Designing a minibinder for a TlpA family protein disulfide reductase

The target is a TlpA family protein disulfide reductase from Saccharicrinis aurantiacus, with this sequence: MKICFSIIFTVFFCVSMESQTIRDFSATSLDNNTVTFSSLKGEGLTVLDFWASWCKPCLKSMPYIEGIYTKYKDQGVSVVGVNTDGPRSQSKVKPIIKSLNIHYPIILDMNNNLMNDLNVLSLPTLLIVDKNNKVIYRHEGFVKGDEKRIEEELEKYL

The starting binder has 72 residues: GLTIRERFNLLQRFYEIALAKYGGNEDAMFEEFKRLAEAAVGEELGMSPKDFDLYAYHMFSLFKNIYKRANQ

Modelled complex:
């Protein structure tokens, strides 16, 4: 009786929502189509990379994120770039995607609602999201070598 | 320097100061916010003036949407 009570009480306190679950959302793609998060998700994992055209570390990280996309896209991993530029700098987005040779989908968060809803406080921020829409990893900032840590995190859940 | 959370909180406070001082005049609000942000974090971020203007506008727009949604 004491063991069952202790297990029940411990399980009750351990079942807290400590990590964020992403509710499905609609967004505008770089090609001006309406898409949903559910339509962009990977079978297993989804990488969300938050960036802006003025963010030099973001632009440095994106070729490595493209490498991750290429390496893992056939392993149930989807990659989505979330651009956070407002109207004043939106025209810079397509040229940057072209110049960096990025092939993963880009969605627009021009009003920053998604950035705020997912508690993204700085750029770049990379989220790994599981098949149940739970944020399982958050990487803030970027320095050379971080791409190896991001790949290691993906490998844990493949 | 400041942590990411500390910088975010400081900038949000600058938005509130600008709103209290110049509410109803978004251009004046933005210029006050940008001035406060540049004085506090401009050197640490090390951005060109043009890039800092875009950054400041980005952060200003983020806080504007936070407060707009909170009032709905």
């Amino acid at each position: 009786m004491k063991i069952c009570f202790s297990i029940i009480f411990t399980v009750f306190f351990c079942v807290s929502m400590e990590s964020q679950t992403i509710r499905d959302f609609s967004a505008t793609s770089l090609d001006n189509n309406t898409v949903t998060f559910s339509s962009l998700k990977g079978e297993g994992l989804t990488v969300l990379d938050f960036w802006a055209s003025w963010c030099k570390p973001c632009l440095k990280s994106m070729p490595y994120i493209e490498g991750i996309y290429t390496k893992y896209k056939d392993q149930g991993v989807s990659v989505v770039g979330v651009n956070t530029d407002g109207p004043r700098s939106q025209s810079k987005v397509k040229p940057i995607i072209k110049s960096l040779n990025i092939h993963y989908p880009i969605i627009l968060d021009m009003n920053n609602n998604l950035m705020n809803d997912l508690n993204v406080l700085s750029l770049p921020t990379l989220l790994i999201v599981d098949k149940n829409n739970k944020v399982i990893y958050r990487h803030e900032g970027f320095v050379k070598g971080d791409e190896k840590r991001i790949e290691e995190e993906l490998e844990k859940y493949l | 320097g400041l942590t990411i959370r500390e910088r975010f909180n400081l900038l949000q406070r600058f938005y509130e100061i600008a709103l209290a001082k110049y509410g109803g005049n978004e251009d004046a609000m933005f210029e006050e916010f940008k001035r406060l942000a540049e004085a506090a974090v401009g050197e640490e971020l090390g951005m060109s003036p043009k890039d800092f203007d875009l950054y400041a506008y980005h952060m200003f727009s983020l806080f504007k949407n936070i407060y707009k949604r909170a009032n709905q």

Nothing here was measured experimentally; all structures and binding effects are computational predictions.

1. If we swap L to E at binder position 54, in helix 3, does the predicted hold on the target change? Yes, it improves greatly. The leucine rested against the target's loop residue W54. Glutamate keeps that contact and adds a salt bridge to the target's R88, which probably explains the gain. This mutant becomes the template, the best design so far, on which further swaps are made and against which they are judged.

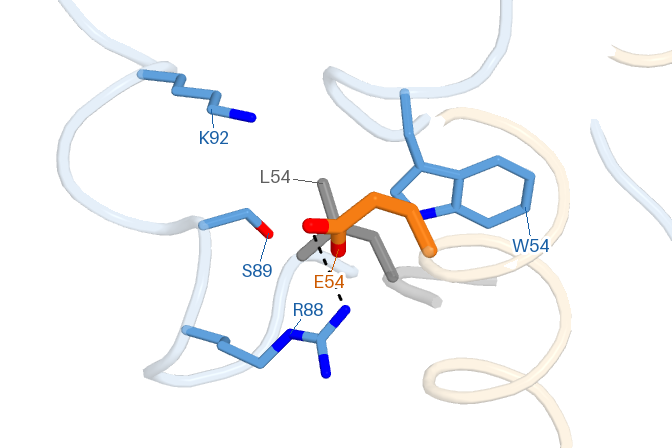
L to E at position 54 near the target's W54, R88 and K92, with the old side chain gray, the new one orange and target residues blue. These views use one predicted model apiece and draw its polar contacts as dashes; the description keeps to bonds found in a majority of the models.

2. Does swapping E to Q at position 54 make predicted binding tighter or looser? Looser. Glutamine has nearly the same shape and still lies against the target's W54, but it is neutral, and the salt bridge to R88 disappears. The charge itself seems to matter, and the template keeps E54.

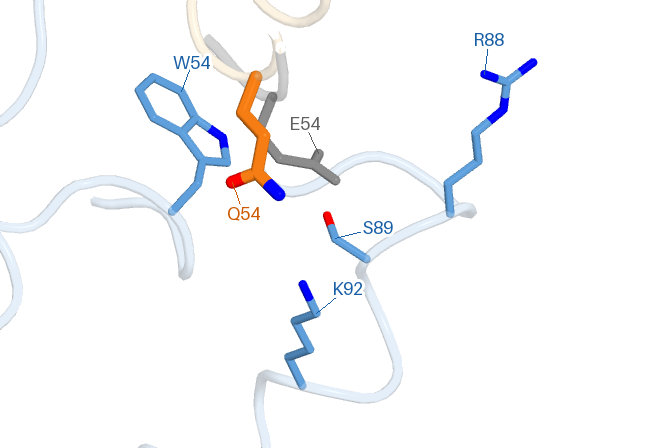
E to Q at position 54, beside the target's W54, R88 and K92.

3. Is the mutant with N to M at position 65 and R to E at position 69 a stronger binder? No, it is predicted to be far weaker, with no reliable placement on the target. Late in helix 3, the template's N65 hydrogen-bonds to the target's N111 backbone and N113, while R69 touches N113 and pairs with D117. Methionine cannot replace those hydrogen bonds, and glutamate would face a like charge. Either swap could be responsible.

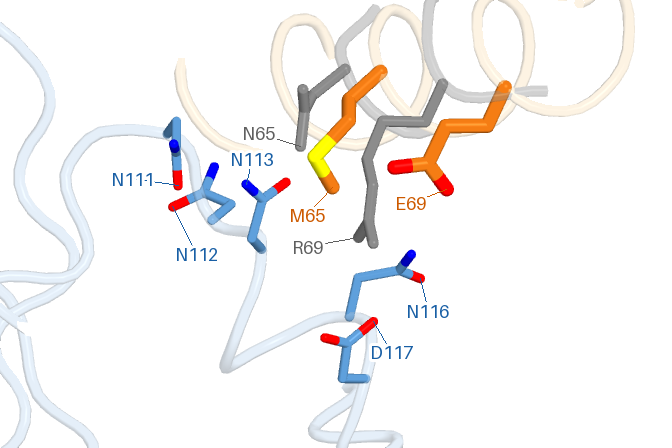
N to M at position 65 and R to E at position 69, with the target's N111, N113 and D117.

4. If we swap F to K at position 8, E to K at position 54 and H to Q at position 58, does the binder hold on differently? Yes, its predicted hold is much poorer, and its position becomes uncertain. In the template, F8 in helix 1 covers the target's L121, and H58 in helix 3 sits against W54 and M115. Removing both rings may cost packing, while lysine 54 would bring positive charge toward the target's R88. These effects cannot be separated.

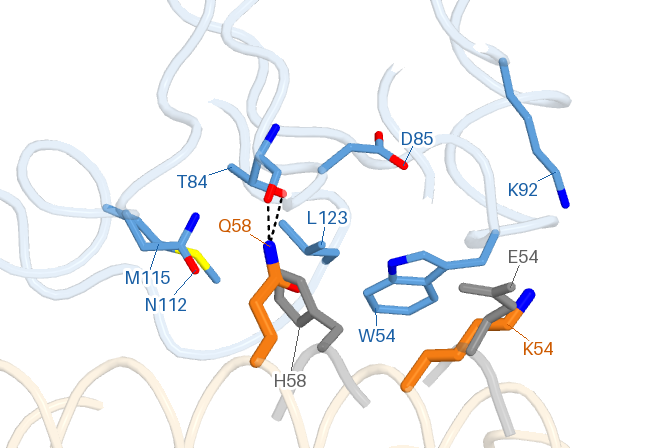
H to Q at position 58 and E to K at position 54, among the target's W54, T84, K92 and M115.

5. Does the mutant with F to E at position 8, S to Q at position 61 and L to G at position 62 bind more tightly or more loosely? Far more loosely, by prediction, and no dependable complex emerges. Glutamate is a poor partner for the target's greasy L121. In helix 3, S61 only grazed the target's N112, but L62 leaned on it, and glycine both removes that side chain and tends to destabilize helices. Any of the swaps may contribute.

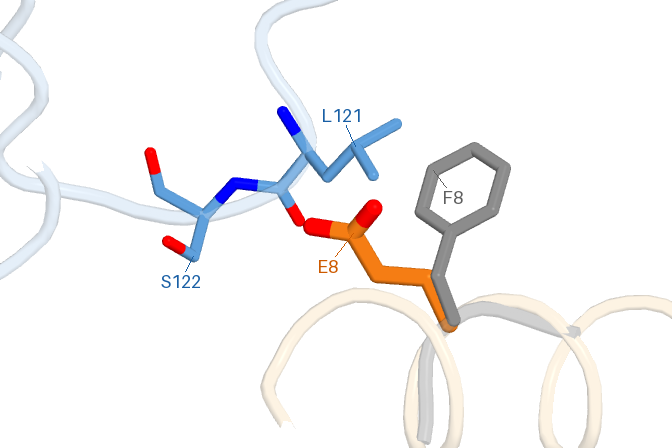
F to E at position 8, overlaid on the template's pose near the target's L121 and S122.

6. Is the mutant with R to D at position 5 and R to A at position 69 a stronger binder? No, it is computed to be much weaker, without a convincing bound arrangement. The binder's R5, in helix 1, lay against the target's L121, and short, charged aspartate offers little comparable surface. Alanine cannot make R69's salt bridge to the target's D117. Both losses are plausible causes.

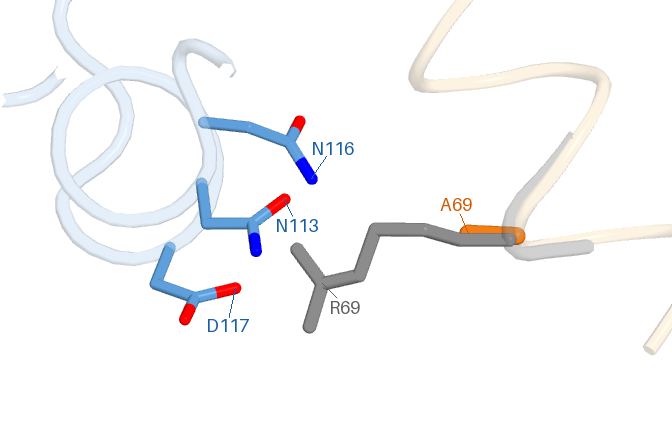
R to A at position 69, overlaid on the template's pose beside the target's N113 and D117.

7. If we swap R to Q at position 5, E to N at position 54 and N to Q at position 71, does the hold change? Yes, the predicted hold drops sharply. Glutamine 5 only brushes the target's L121. Asparagine 54 still meets the target's W54, but offers R88 a hydrogen bond in place of a salt bridge. Position 71, near the end of helix 3, makes no lasting contact either way. The result fits a preference for charge at 54, though that swap is not isolated.

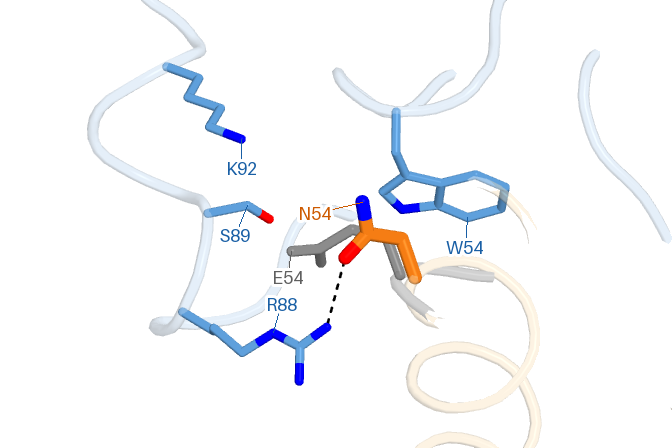
E to N at position 54, next to the target's W54 and R88.

8. Does swapping Y to N at position 55 tighten or loosen binding? It loosens predicted binding greatly, leaving the binder's placement in doubt. The tyrosine, in helix 3, packed against the target's W54. Asparagine is smaller, more polar and less suited to a helix, so this single swap suggests that a large ring is valuable here.

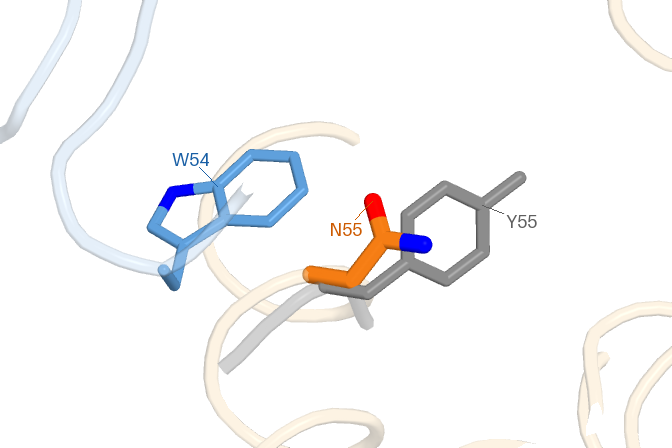
Y to N at position 55, with the target's W54.

9. Is the mutant with L to M at position 62 a stronger binder? No, it is predicted to be weaker. Leucine touched the target's N112, whereas methionine lies against M115 and N116 in a target helix. The contacts alone do not explain why this exchange is unfavorable. The template keeps L62.

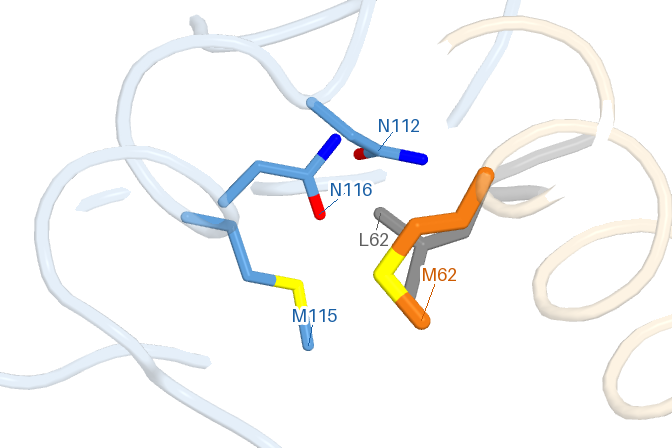
L to M at position 62, near the target's N112, M115 and N116.

10. If we swap E to H at position 54, does the binder hold on differently? Yes, it is expected to lose much of its hold, and no trustworthy pose is found. Histidine lacks the negative charge that paired with the target's R88, and its ring may fit awkwardly beside W54. That extra problem could explain why the drop is larger than with glutamine.

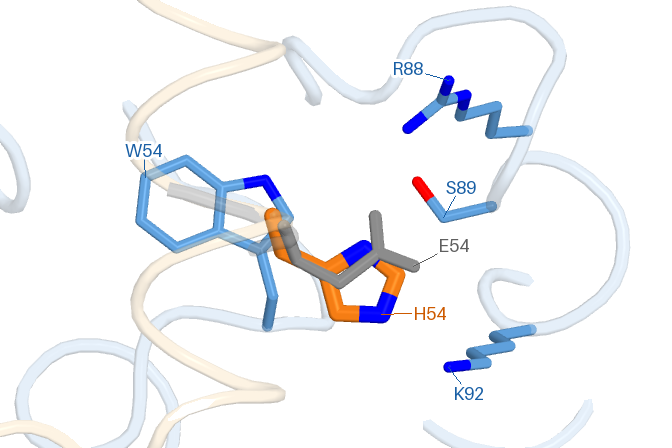
E to H at position 54, alongside the target's W54, R88 and K92.

11. Does swapping D to Q at position 51 give tighter or looser binding? Much looser, in the prediction. The aspartate, early in helix 3, formed a salt bridge with K56 in a target helix; glutamine merely touches that lysine. The bridge from the binder's E54 to the target's R88 is also lost, although the binder's I4 gains contact with S122. The acid at 51 may help position the neighboring helix turn as well.

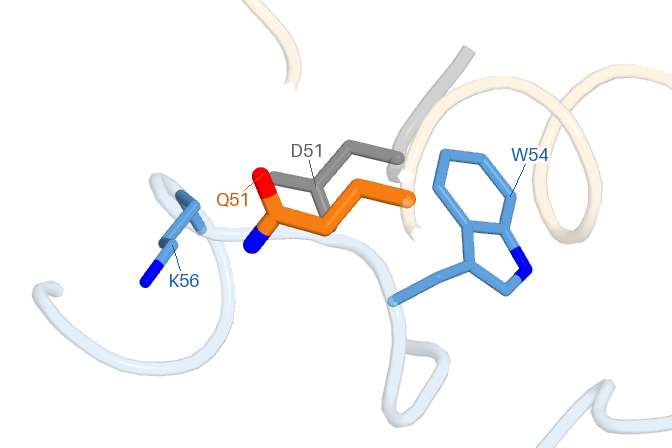
D to Q at position 51, with the target's W54 and K56.

12. Is the mutant with Y to W at position 57 and H to N at position 58 a stronger binder? No, it is modelled as far weaker. The binder's Y57 lay against the target's R88, but tryptophan finds no stable contact. Asparagine 58 keeps the target's W54 and loses M115. The binder shifts, with its M47 meeting the target's P57 and its Y55 meeting C55, while D51, D53 and E54 lose their salt bridges. The original pair probably helps keep these acids aligned with the target's K56 and R88.

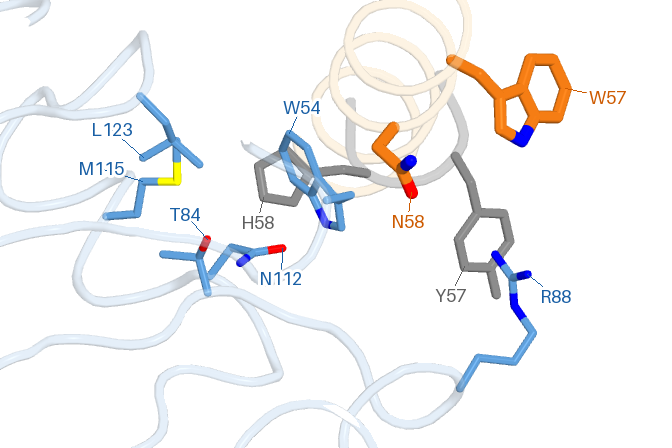
H to N at position 58 and Y to W at position 57, amid the target's W54, R88 and M115.

13. If we swap R to Q at position 5 and N to K at position 65, does the hold change? Yes, the predicted hold is far poorer, with no well-defined docking. Glutamine may cover the target's L121 less well than arginine, and lysine may be too long to reproduce N65's hydrogen bonds to the target's N111 backbone and N113. Neither swap is tested alone.

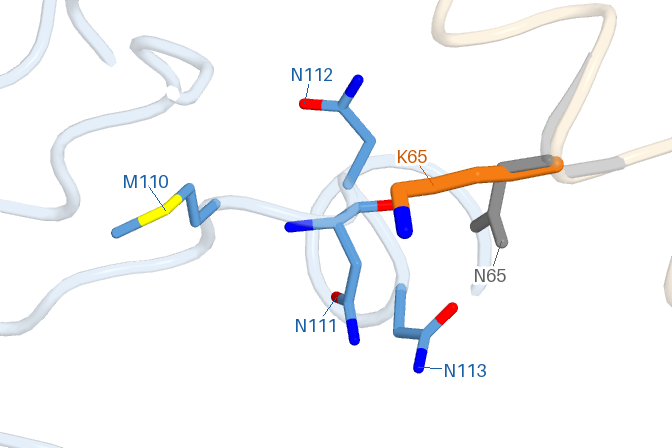
N to K at position 65, overlaid on the template's pose by the target's N111 and N113.

14. Does the mutant with R to F at position 69 bind more tightly or more loosely? It is predicted to bind far more loosely. Arginine touched the target's N113 and paired with D117, while phenylalanine makes no sustained contact. This polar patch appears to need a positive partner, and bulk is no substitute.

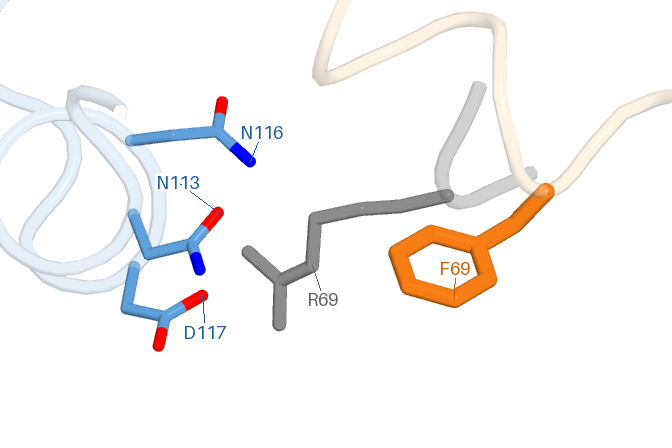
R to F at position 69, near the target's N113, N116 and D117.

15. Is the mutant with Y to E at position 55, H to Q at position 58 and R to E at position 69 a stronger binder? No, it is predicted to be much weaker, and where it sits is unclear. It gives up the rings that flanked the target's W54 and reverses the charge facing D117. Earlier single swaps suggest that losing either Y55 or R69 could be enough.

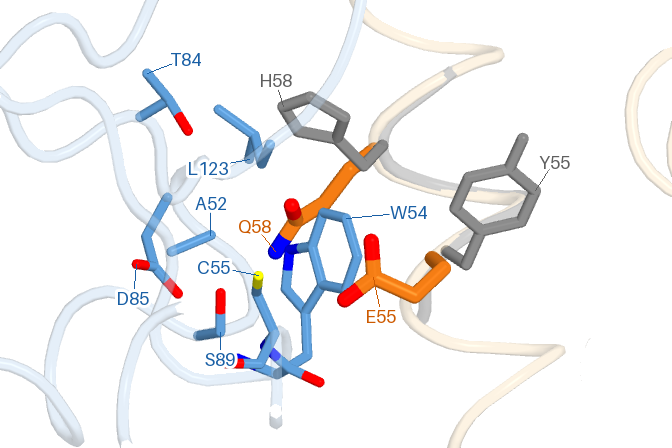
H to Q at position 58 and Y to E at position 55, overlaid on the template's pose around the target's W54 and T84.

16. If we swap Y to F at position 55 and L to R at position 62, does the binder hold on differently? Yes, it is predicted to hold on better. Phenylalanine keeps the contact with the target's W54, so the hydroxyl seems dispensable. Arginine retains leucine's contact with the target's N112, extends to M115 and N116, and hydrogen-bonds to N116 and the V120 backbone. The binder's I4 also picks up the target's S122. Methionine reached M115 and N116 without benefit, so arginine's hydrogen bonds may be what helps, though F55 could share the credit. This mutant becomes the template.

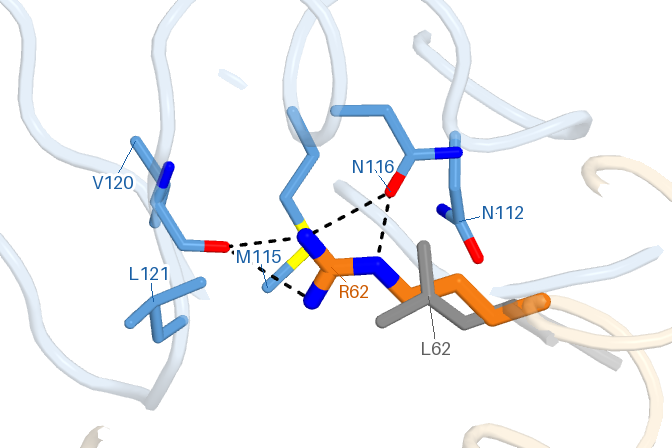
L to R at position 62, with the target's N112, M115, N116 and V120.

17. Does the mutant with G to P at position 1, M to Q at position 59 and S to Y at position 61 bind more tightly or more loosely? More tightly, by prediction. Position 1, in the opening loop, and position 59, in helix 3, stay clear of the target. Tyrosine 61 reaches the target's loop residues G86 and P87, where serine had no steady contact. The binder's E54 gains a salt bridge to K92, its H58 hydrogen-bonds to T84, and its K50 no longer sits near the like-charged K92, although N65 loses its bond to N113. The new ring is a plausible cause, but is not tested alone. All three swaps enter the template.

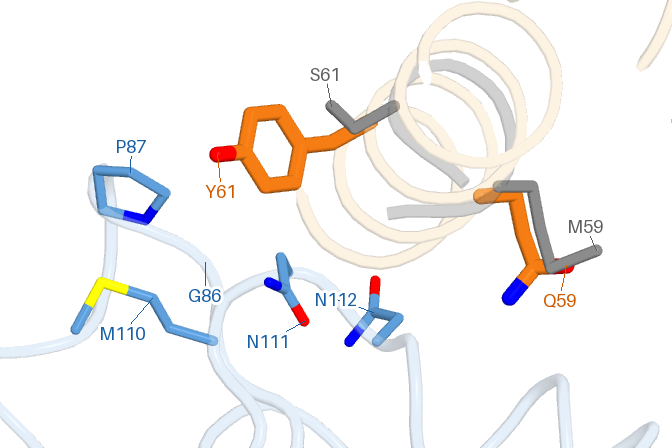
S to Y at position 61 and M to Q at position 59, with the target's G86, P87 and N112.

18. Is the mutant with D to N at position 53, F to L at position 55 and Y to I at position 57 a stronger binder? No, it is computed to be far weaker, with no credible pose. In the template, D53 pairs with the target's R88, Y57 lies against that arginine, and F55 meets W54. Losing the charge and both flat rings probably undermines this patch, though each swap's share is unknown. The template is unchanged.

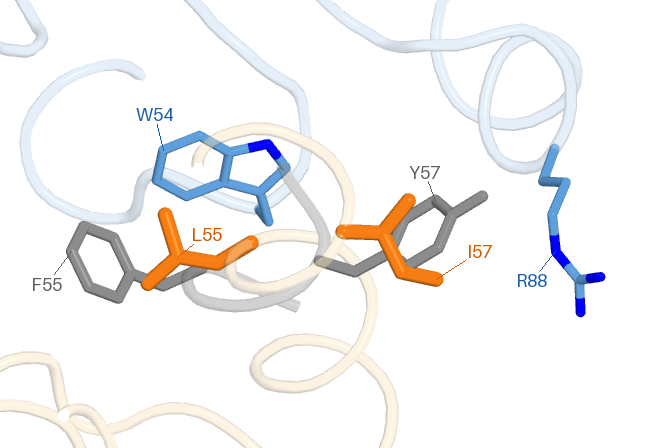
F to L at position 55 and Y to I at position 57, beside the target's W54 and R88.

The best design is mutant 17, carrying P1, E54, F55, Q59, Y61 and R62. It has a confidently modelled interface and is predicted to bind far better than the starting binder: PLTIRERFNLLQRFYEIALAKYGGNEDAMFEEFKRLAEAAVGEELGMSPKDFDEFAYHQFYRFKNIYKRANQ

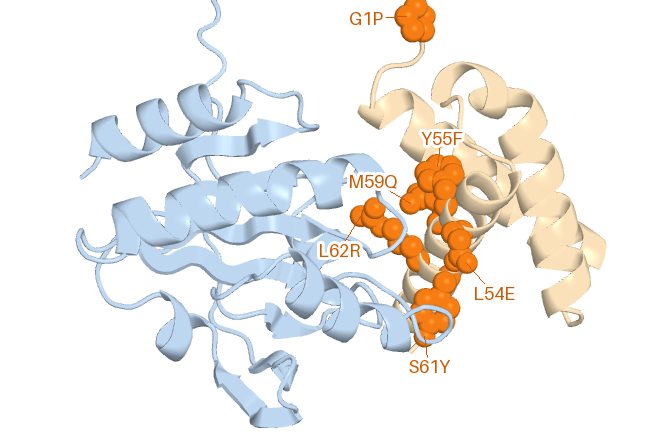
The final complex, with the target pale blue, the binder pale orange and side chains that differ from the start shown as orange spheres.

For this target, the predictions favor an interface carried mainly by helix 3. Acids at binder positions 51, 53 and 54 meet the target's K56, R88 and K92, with the clearest evidence for D51 and E54. An aromatic ring at 55 suits the target's W54. The favored design also places Y57 against R88, H58 against W54, T84 and M115, and Y61 over G86 and P87, though these preferences rest on combined swaps.

Farther along, the predictions favor side chains that answer the target's polar groups: R62 for N116 and the V120 backbone, N65 for the N111 backbone, and R69 for D117. The binder's I66 adds contact with N116, while I4, R5 and F8 in helix 1 cover the target's L121. The predictions argue against neutralizing the acids, shrinking the rings around the target's W54, using methionine at 62 or removing the positive charge at 69, and, less directly, against putting a charge at 8.